An arginine projects from a loop between two strands of the target, a DUF424 family protein from the DPANN group, and both chains of an antibody Fv close around it. Beside it lie a hydrophobic strand surface and a short acidic helix. The structures here are computed, and every gain or loss of binding is a prediction that has not been measured.

The target sequence is: MVAVADKELIGKKFKFRNTDFFVNPRFYKGRSASEKEIIVLLKSAVSMNLVGAKSVACGKSSGAISDENILMISKKVPHAQAIVMQI

The starting Fv is: VH: QVQLVQSGAEVKKPGASVKVSCKASGYSGLFAQAHWVRQAPGQGLEWMGEIITMLNRNNYNEKFKSRVTMTRDTSTSTVYMELSSLRSEDTAVYYCARYGTKQALDLWGQGTTVTVSS VL: DIQMTQSPSSLSASVGDRVTITCRASQGIDDDLAWYQQKPGKAPKLLIYSASKLYTGVPSRFSGSGSGTDFTFTISSLQPEDIATYYCQQRYDLPFTFGQGTKLEIK

Predicted starting complex, target first:
Amino acid sequence: MVAVADKELIGKKFKFRNTDFFVNPRFYKGRSASEKEIIVLLKSAVSMNLVGAKSVACGKSSGAISDENILMISKKVPHAQAIVMQI
Amino acid sequence: QVQLVQSGAEVKKPGASVKVSCKASGYSGLFAQAHWVRQAPGQGLEWMGEIITMLNRNNYNEKFKSRVTMTRDTSTSTVYMELSSLRSEDTAVYYCARYGTKQALDLWGQGTTVTVSS
Amino acid sequence: DIQMTQSPSSLSASVGDRVTITCRASQGIDDDLAWYQQKPGKAPKLLIYSASKLYTGVPSRFSGSGSGTDFTFTISSLQPEDIATYYCQQRYDLPFTFGQGTKLEIK
Repeated sequence: MVAVADKELIGKKFKFRNTDFFVNPRFYKGRSASEKEIIVLLKSAVSMNLVGAKSVACGKSSGAISDENILMISKKVPHAQAIVMQI
Repeated sequence: QVQLVQSGAEVKKPGASVKVSCKASGYSGLFAQAHWVRQAPGQGLEWMGEIITMLNRNNYNEKFKSRVTMTRDTSTSTVYMELSSLRSEDTAVYYCARYGTKQALDLWGQGTTVTVSS
Repeated sequence: DIQMTQSPSSLSASVGDRVTITCRASQGIDDDLAWYQQKPGKAPKLLIYSASKLYTGVPSRFSGSGSGTDFTFTISSLQPEDIATYYCQQRYDLPFTFGQGTKLEIK
């Protein structure tokens, strides 16, 4: 599982369907990385969980994410998950 | 190109259950979310609920909450809607639809006619 | 539940006419509104999302406007293939209710 969130979103909550979507720092923990580094990491990932426009764009660039995988948790914040078959 | 293909027409008696399938053809993987909408003969569209497959969360219209269950099978790219304790008023066409990134129902299945008669 | 009221319930118009359909919400819904077209015996199709944005492949004669509680759907020049029932739907709060529909016929 590779978890990536846009830096500015970490620790924030978004109202979604009358509940909170929390960008949990413990789940999205790790170092800051460039978009190019993230795309490389995602191309070899078995599964991914992405939050934010930049993170989801990296997922699309990796080939693992398309519009069918994207949930809008707010008008401007996408969320995507994928499981990549490796056989 | 992606299509939503639903299971065939059903004829049921009052008190029975029906389970309608909706398969995404031309796409393999996890749908973010799908909605179910029904339409009784000569009537308008009625939102029944949604399955947010990515979050493993369902929201049902309270009108149906005690009788409806929506499930998924990610391996087959299929979602299901089951309606129990059927009544004649449940006679309708049942549609599945994708709720896409434009936050609207941008792809619809062909509909499944369910007829409930004694 | 947010009630969505369409006007008129039905109308007849001639090819080339400008057609206007309204949709009113029982409370403010920002721009969280979509318009669908349903031809007889077919599933609905999305025409307009976010009150005013034209869905991909939809002819430019279709348009939408409004925010808050009052919304308008317009066909600038009616064509024979526009015979259908039109529905608005709000996506502001659960349950995501539809208007009752507007049946459009051509004379």

Binder residues carry H: for the heavy chain or L: for the light, and target residues have no prefix. Numbering is sequential along each chain. Each design modifies the template, the best binder so far.

The first design is H:E50D+L:F96Y. H:E50, in CDR-H2, forms a salt bridge with that arginine, R17, and both it and L:F96, in CDR-L3, lie against its side chain. After these changes, the predicted affinity is lower. The aspartate keeps the bridge but loses the packing, while the tyrosine adds a hydrogen bond to R17. The shorter acid may fit less well, though either change could be responsible.

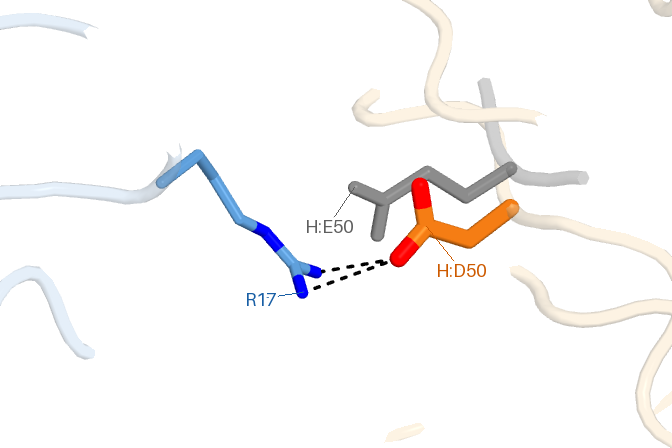
H:E50D beside R17, with the old side chain gray, the new one orange and the target blue. Here and below, any dashes link polar atoms that lie close in one sampled model; only those that persist from model to model count as bonds in the text.

L:F96S alters only the ring against R17. When it enters the starting template, modelled binding declines. Serine hardly reaches R17, H:Q33 loses its hydrogen bond there, and the positive L:R91 now sits close by. The ring probably helps seat the arginine.

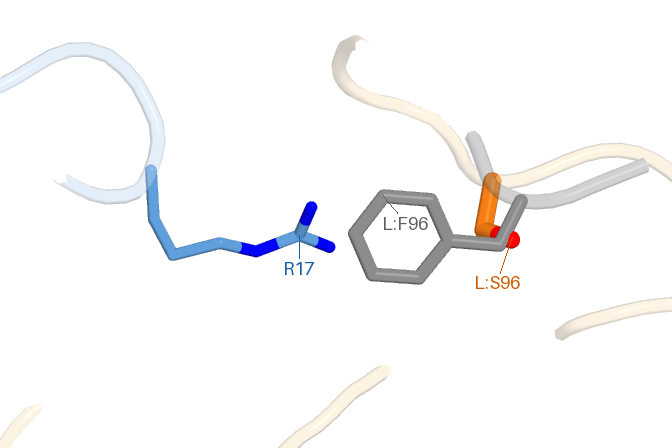
L:F96S beside R17.

H:L55R replaces a CDR-H2 leucine resting on F16 and L71. Were the binder to take it on, the expected result would be a loss of binding. Arginine keeps those contacts and reaches F21, but its charge is presumably unwelcome on so hydrophobic a patch.

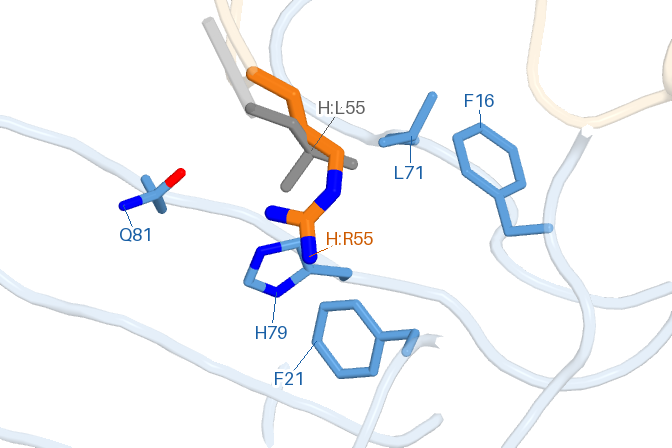
H:L55R among F16, F21 and L71.

H:Q103Y changes a CDR-H3 glutamine that leans on M72. Afterward, the computed affinity is lower. Tyrosine retains M72, contacts K75 and hydrogen-bonds to its backbone, while H:L30 loses a backbone hydrogen bond to N69. The contacts alone do not explain the decline.

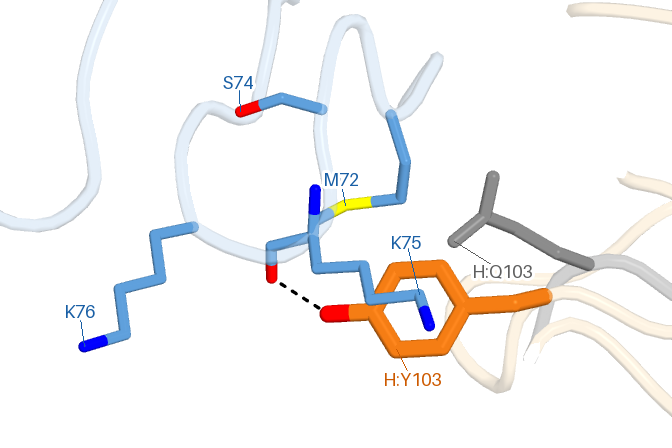
H:Q103Y near M72 and K75.

H:E50S substitutes a small, neutral residue for the glutamate paired with R17. With it, predicted binding declines sharply. The complex cannot be placed reliably, so there are no contacts to read, but the salt bridge is plausibly an anchor.

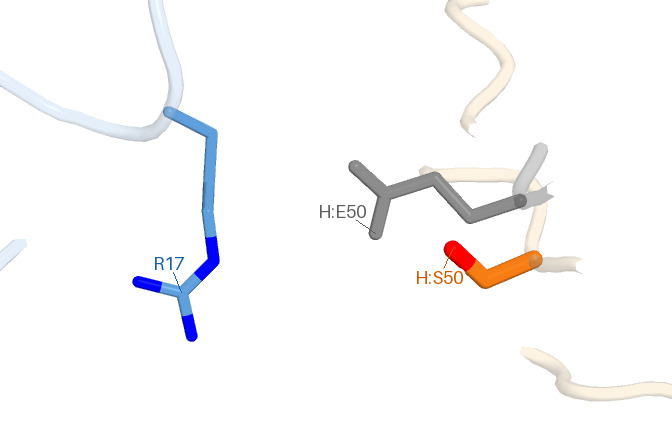
H:E50S with R17.

H:Q33E changes a CDR-H1 glutamine that hydrogen-bonds to R17 and touches L71. The expected result is an improvement in binding, and this design becomes the template. Glutamate keeps the L71 contact and turns the hydrogen bond into a salt bridge. Being nearly the same shape as glutamine, it likely adds attraction without needing more room.

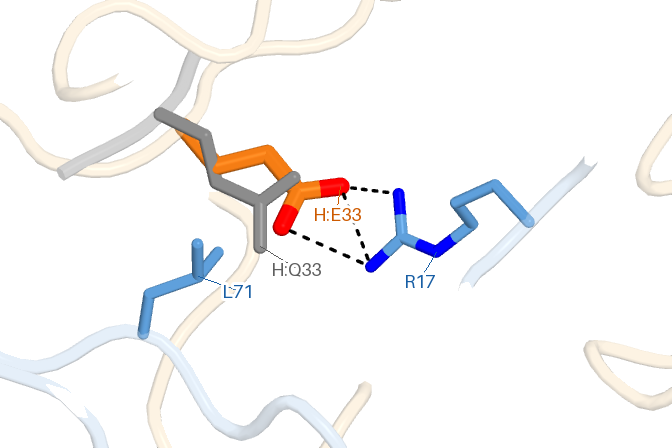
H:Q33E with R17 and L71.

Next door is H:A32P, at an alanine that touches L71 and shares a backbone hydrogen bond with E68. After the change, the predicted affinity is about the same, and the template keeps alanine. Proline, lacking an amide hydrogen, gives up the bond but lies against N69, I70 and L71. The two effects may cancel.

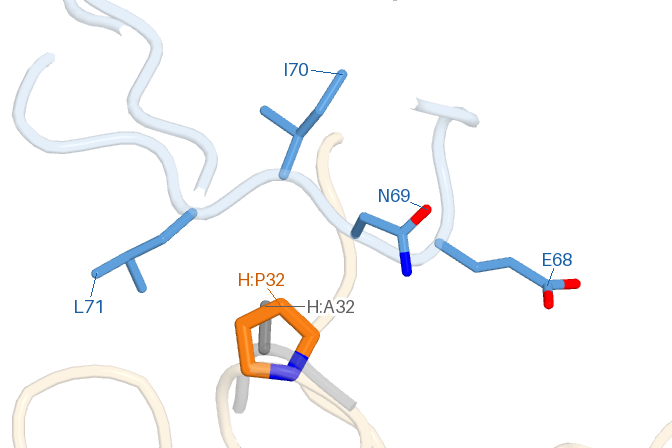
H:A32P along E68, N69, I70 and L71.

H:E33W replaces the new glutamate, which bridges to R17 and touches L71. When it is introduced, modelled binding falls steeply. Tryptophan contacts F16, R17 and L71, but the salt bridge is gone and H:M54 comes away from I70 and H79. Bulk appears a poor substitute for charge here.

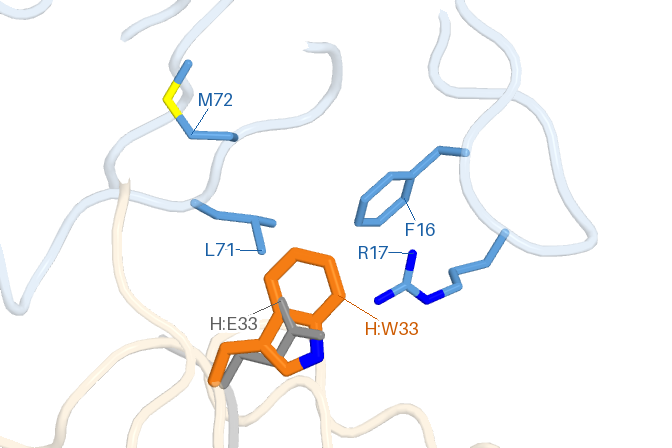
H:E33W among F16, R17 and L71.

L:L94D changes a CDR-L3 leucine lying against R17 and N18. Were the binder to adopt it, a loss of binding would be expected. Aspartate only grazes R17 and forms no salt bridge. Being near an arginine is apparently not enough for an acid to replace nonpolar packing.

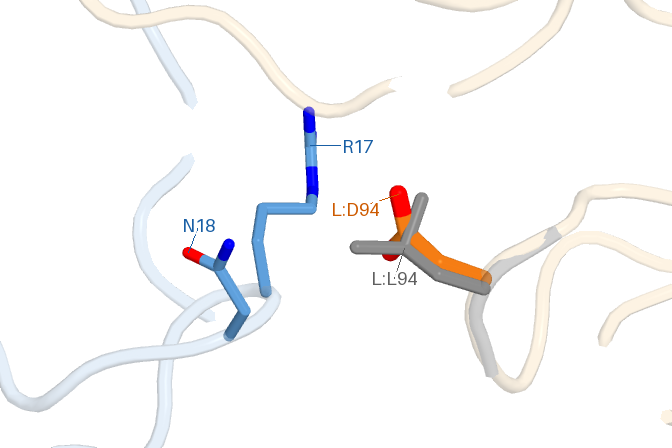
L:L94D near R17 and N18.

H:R57M+H:T101I alters a CDR-H2 arginine touching T19 and a CDR-H3 threonine touching I70 and M72. After this pair, the computed affinity is higher, and both changes join the template. Methionine stays on T19, while isoleucine meets D67 and I70. Removing a positive charge near the target's basic loop could help, as could extra nonpolar surface at I70, but their shares cannot be separated.

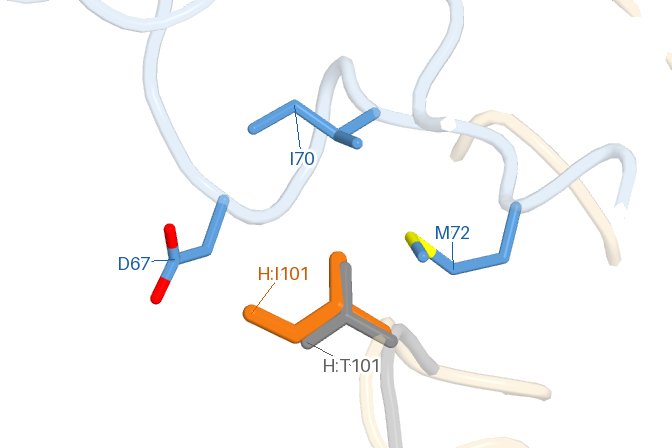
H:T101I near D67, I70 and M72.

H:I101G then removes that side chain from D67 and I70. In the new template, predicted binding declines. Glycine just brushes D67 and leaves I70, suggesting that a side chain is useful here, without showing that isoleucine beats threonine.

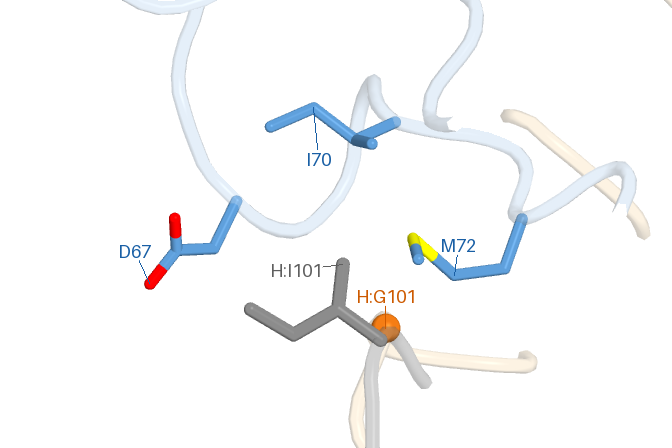
H:I101G near D67, I70 and M72.

H:L55G+L:D30Y changes the leucine on F16 and L71, together with a CDR-L1 aspartate at the fringe of K75. The expected result is a large loss of binding. Glycine makes no lasting contact, and tyrosine remains peripheral. Uncovering the hydrophobic patch is the likelier cause, although the pair leaves that open.

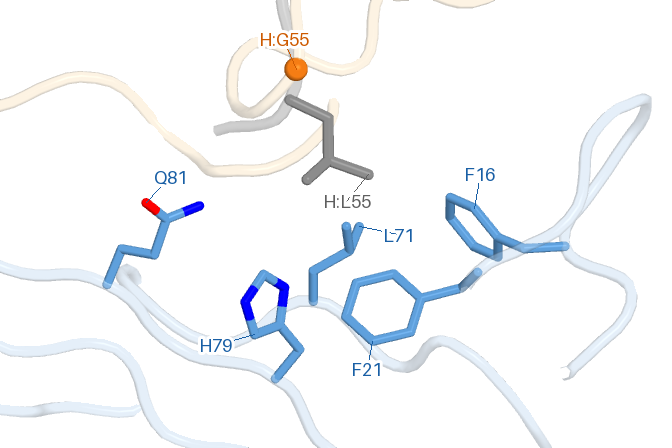
H:L55G with F16, F21 and L71.

L:L94R returns to the leucine against R17. After this change, the predicted affinity is much lower. The new arginine still touches R17, putting like charges together, and L:F96 loses its contact there. Repulsion probably compounds the loss of leucine, which has now outperformed both an acid and a base.

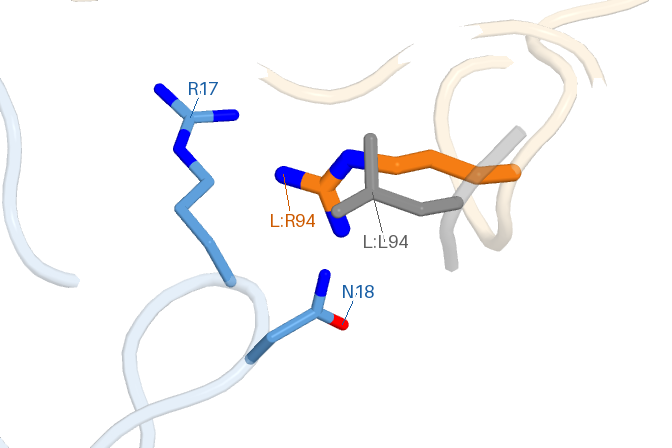
L:L94R near R17 and N18.

H:A32P comes up again, with the alanine still bonded to the E68 backbone and touching L71, but with H:M57 and H:I101 now present. This time modelled binding improves, and proline enters the template. It rests on N69 and L71 without the backbone bond. Elsewhere, H:M54 gains a backbone hydrogen bond to Q81, H:L55 reaches F21 and H:I101 reaches M72. Proline may stiffen CDR-H1 in a way that suits these surroundings, though the contacts do not settle why the two attempts differ.

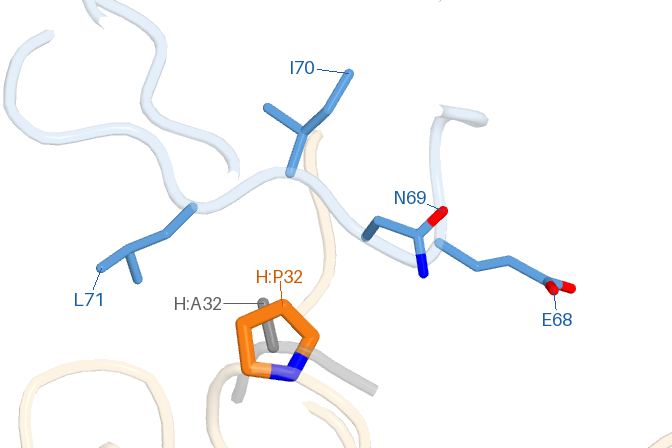
H:A32P with E68, N69, I70 and L71.

H:E33F+L:D30E changes the glutamate on R17 and L71 and the aspartate skirting K75. Were the binder to take on both, the predicted result would be a large loss of binding. L:E30 gains a salt bridge to K75, but H:F33 abandons R17 for I70 and L71, and H:P32 loses its contacts. As with tryptophan, a ring in place of the acid is the likely problem.

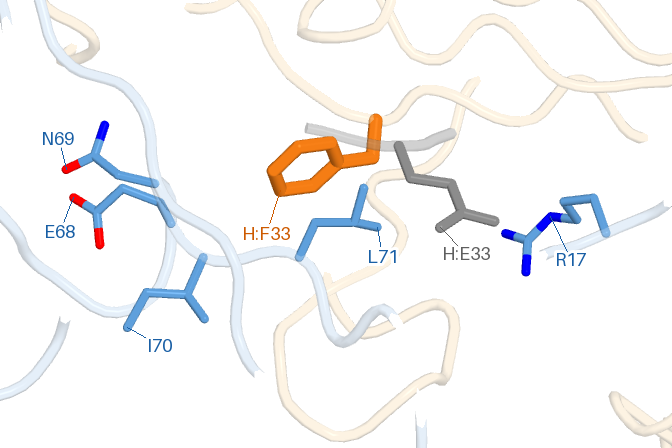
H:E33F with R17, I70 and L71.

H:Y27L+H:M54F involves a CDR-H1 tyrosine that lies on E68 and hydrogen-bonds to N69, and a CDR-H2 methionine spanning L71, H79, A80 and Q81. After these changes, the computed affinity is lower. Leucine loses the hydrogen bond and scarcely meets E68. Phenylalanine keeps most of methionine's contacts, trading H79 for N69. That points tentatively to the missing tyrosine.

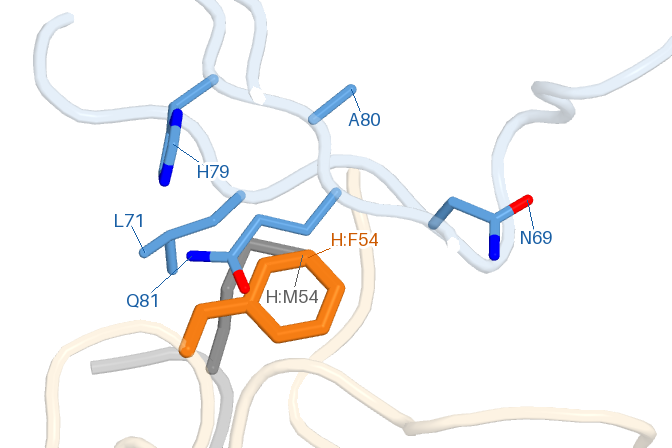
H:M54F among N69, L71, H79 and Q81.

H:I52Y+H:L55F changes two CDR-H2 residues that share F16 and L71, with the isoleucine also touching R17 and the leucine F21. When the pair is introduced, predicted binding drops heavily. No dependable arrangement of the complex emerges. Two rings may overfill the space, but neither can be blamed individually.

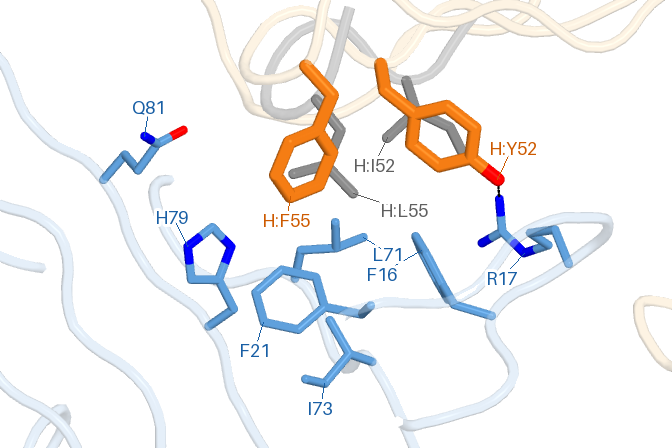
H:I52Y+H:L55F with F16, R17, F21 and L71.

H:Y27H+H:P32E alters the tyrosine on E68 and N69 and the proline on N69 and L71. The expected result is a large loss of binding. Histidine holds no stable contact, and glutamate keeps N69 but leaves L71, as does H:E33. Losing the tyrosine's grip and placing an acid near the acidic helix could both contribute.

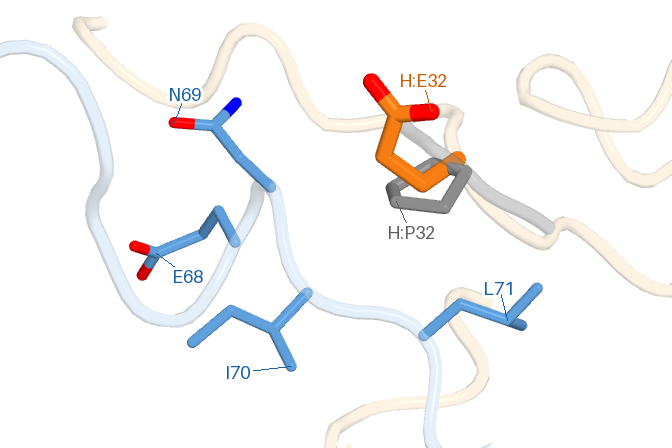
H:P32E along E68, N69, I70 and L71.

The best design overall carries H:A32P+H:Q33E+H:R57M+H:T101I with an unchanged light chain. Its interface is modelled with confidence, and it is predicted to bind far better than the starting Fv.

Its sequence is: VH: QVQLVQSGAEVKKPGASVKVSCKASGYSGLFPEAHWVRQAPGQGLEWMGEIITMLNMNNYNEKFKSRVTMTRDTSTSTVYMELSSLRSEDTAVYYCARYGIKQALDLWGQGTTVTVSS VL: DIQMTQSPSSLSASVGDRVTITCRASQGIDDDLAWYQQKPGKAPKLLIYSASKLYTGVPSRFSGSGSGTDFTFTISSLQPEDIATYYCQQRYDLPFTFGQGTKLEIK

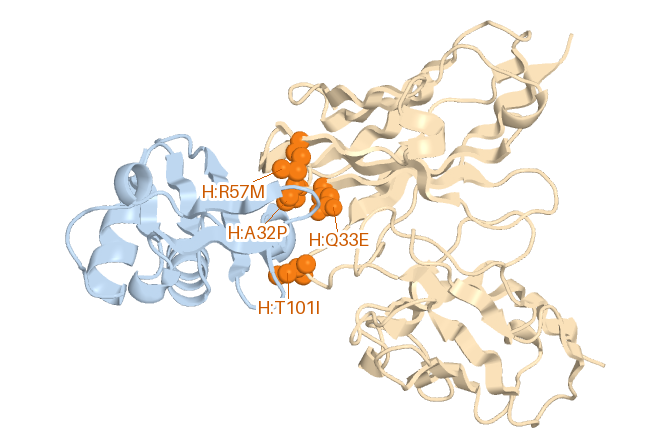
The whole final complex, with the target pale blue, the binder pale orange and the side chains that differ from the start as orange spheres.

Against this target, the predictions favor enclosing R17 with glutamates at H:33 and H:50, backed by the nonpolar L:L94 and L:F96. On the F16, F21 and L71 patch they favor medium-sized aliphatic side chains, H:I52 and H:L55, with H:M54 extending toward Q81. Along D67 to M72, the preferred design has tyrosine at H:27, isoleucine at H:101 and, in that setting, proline at H:32, while H:M57 covers F16 and T19. Salt bridges from H:R98 to E68, and from L:D31 and L:D32 to K75, persist but go untested.

The predictions argue against rings at H:33, positive charge at H:55, either charge at L:94, and cutting contact residues down to glycine or serine. An added contact or salt bridge is not expected to pay if the fit around R17 and L71 suffers for it.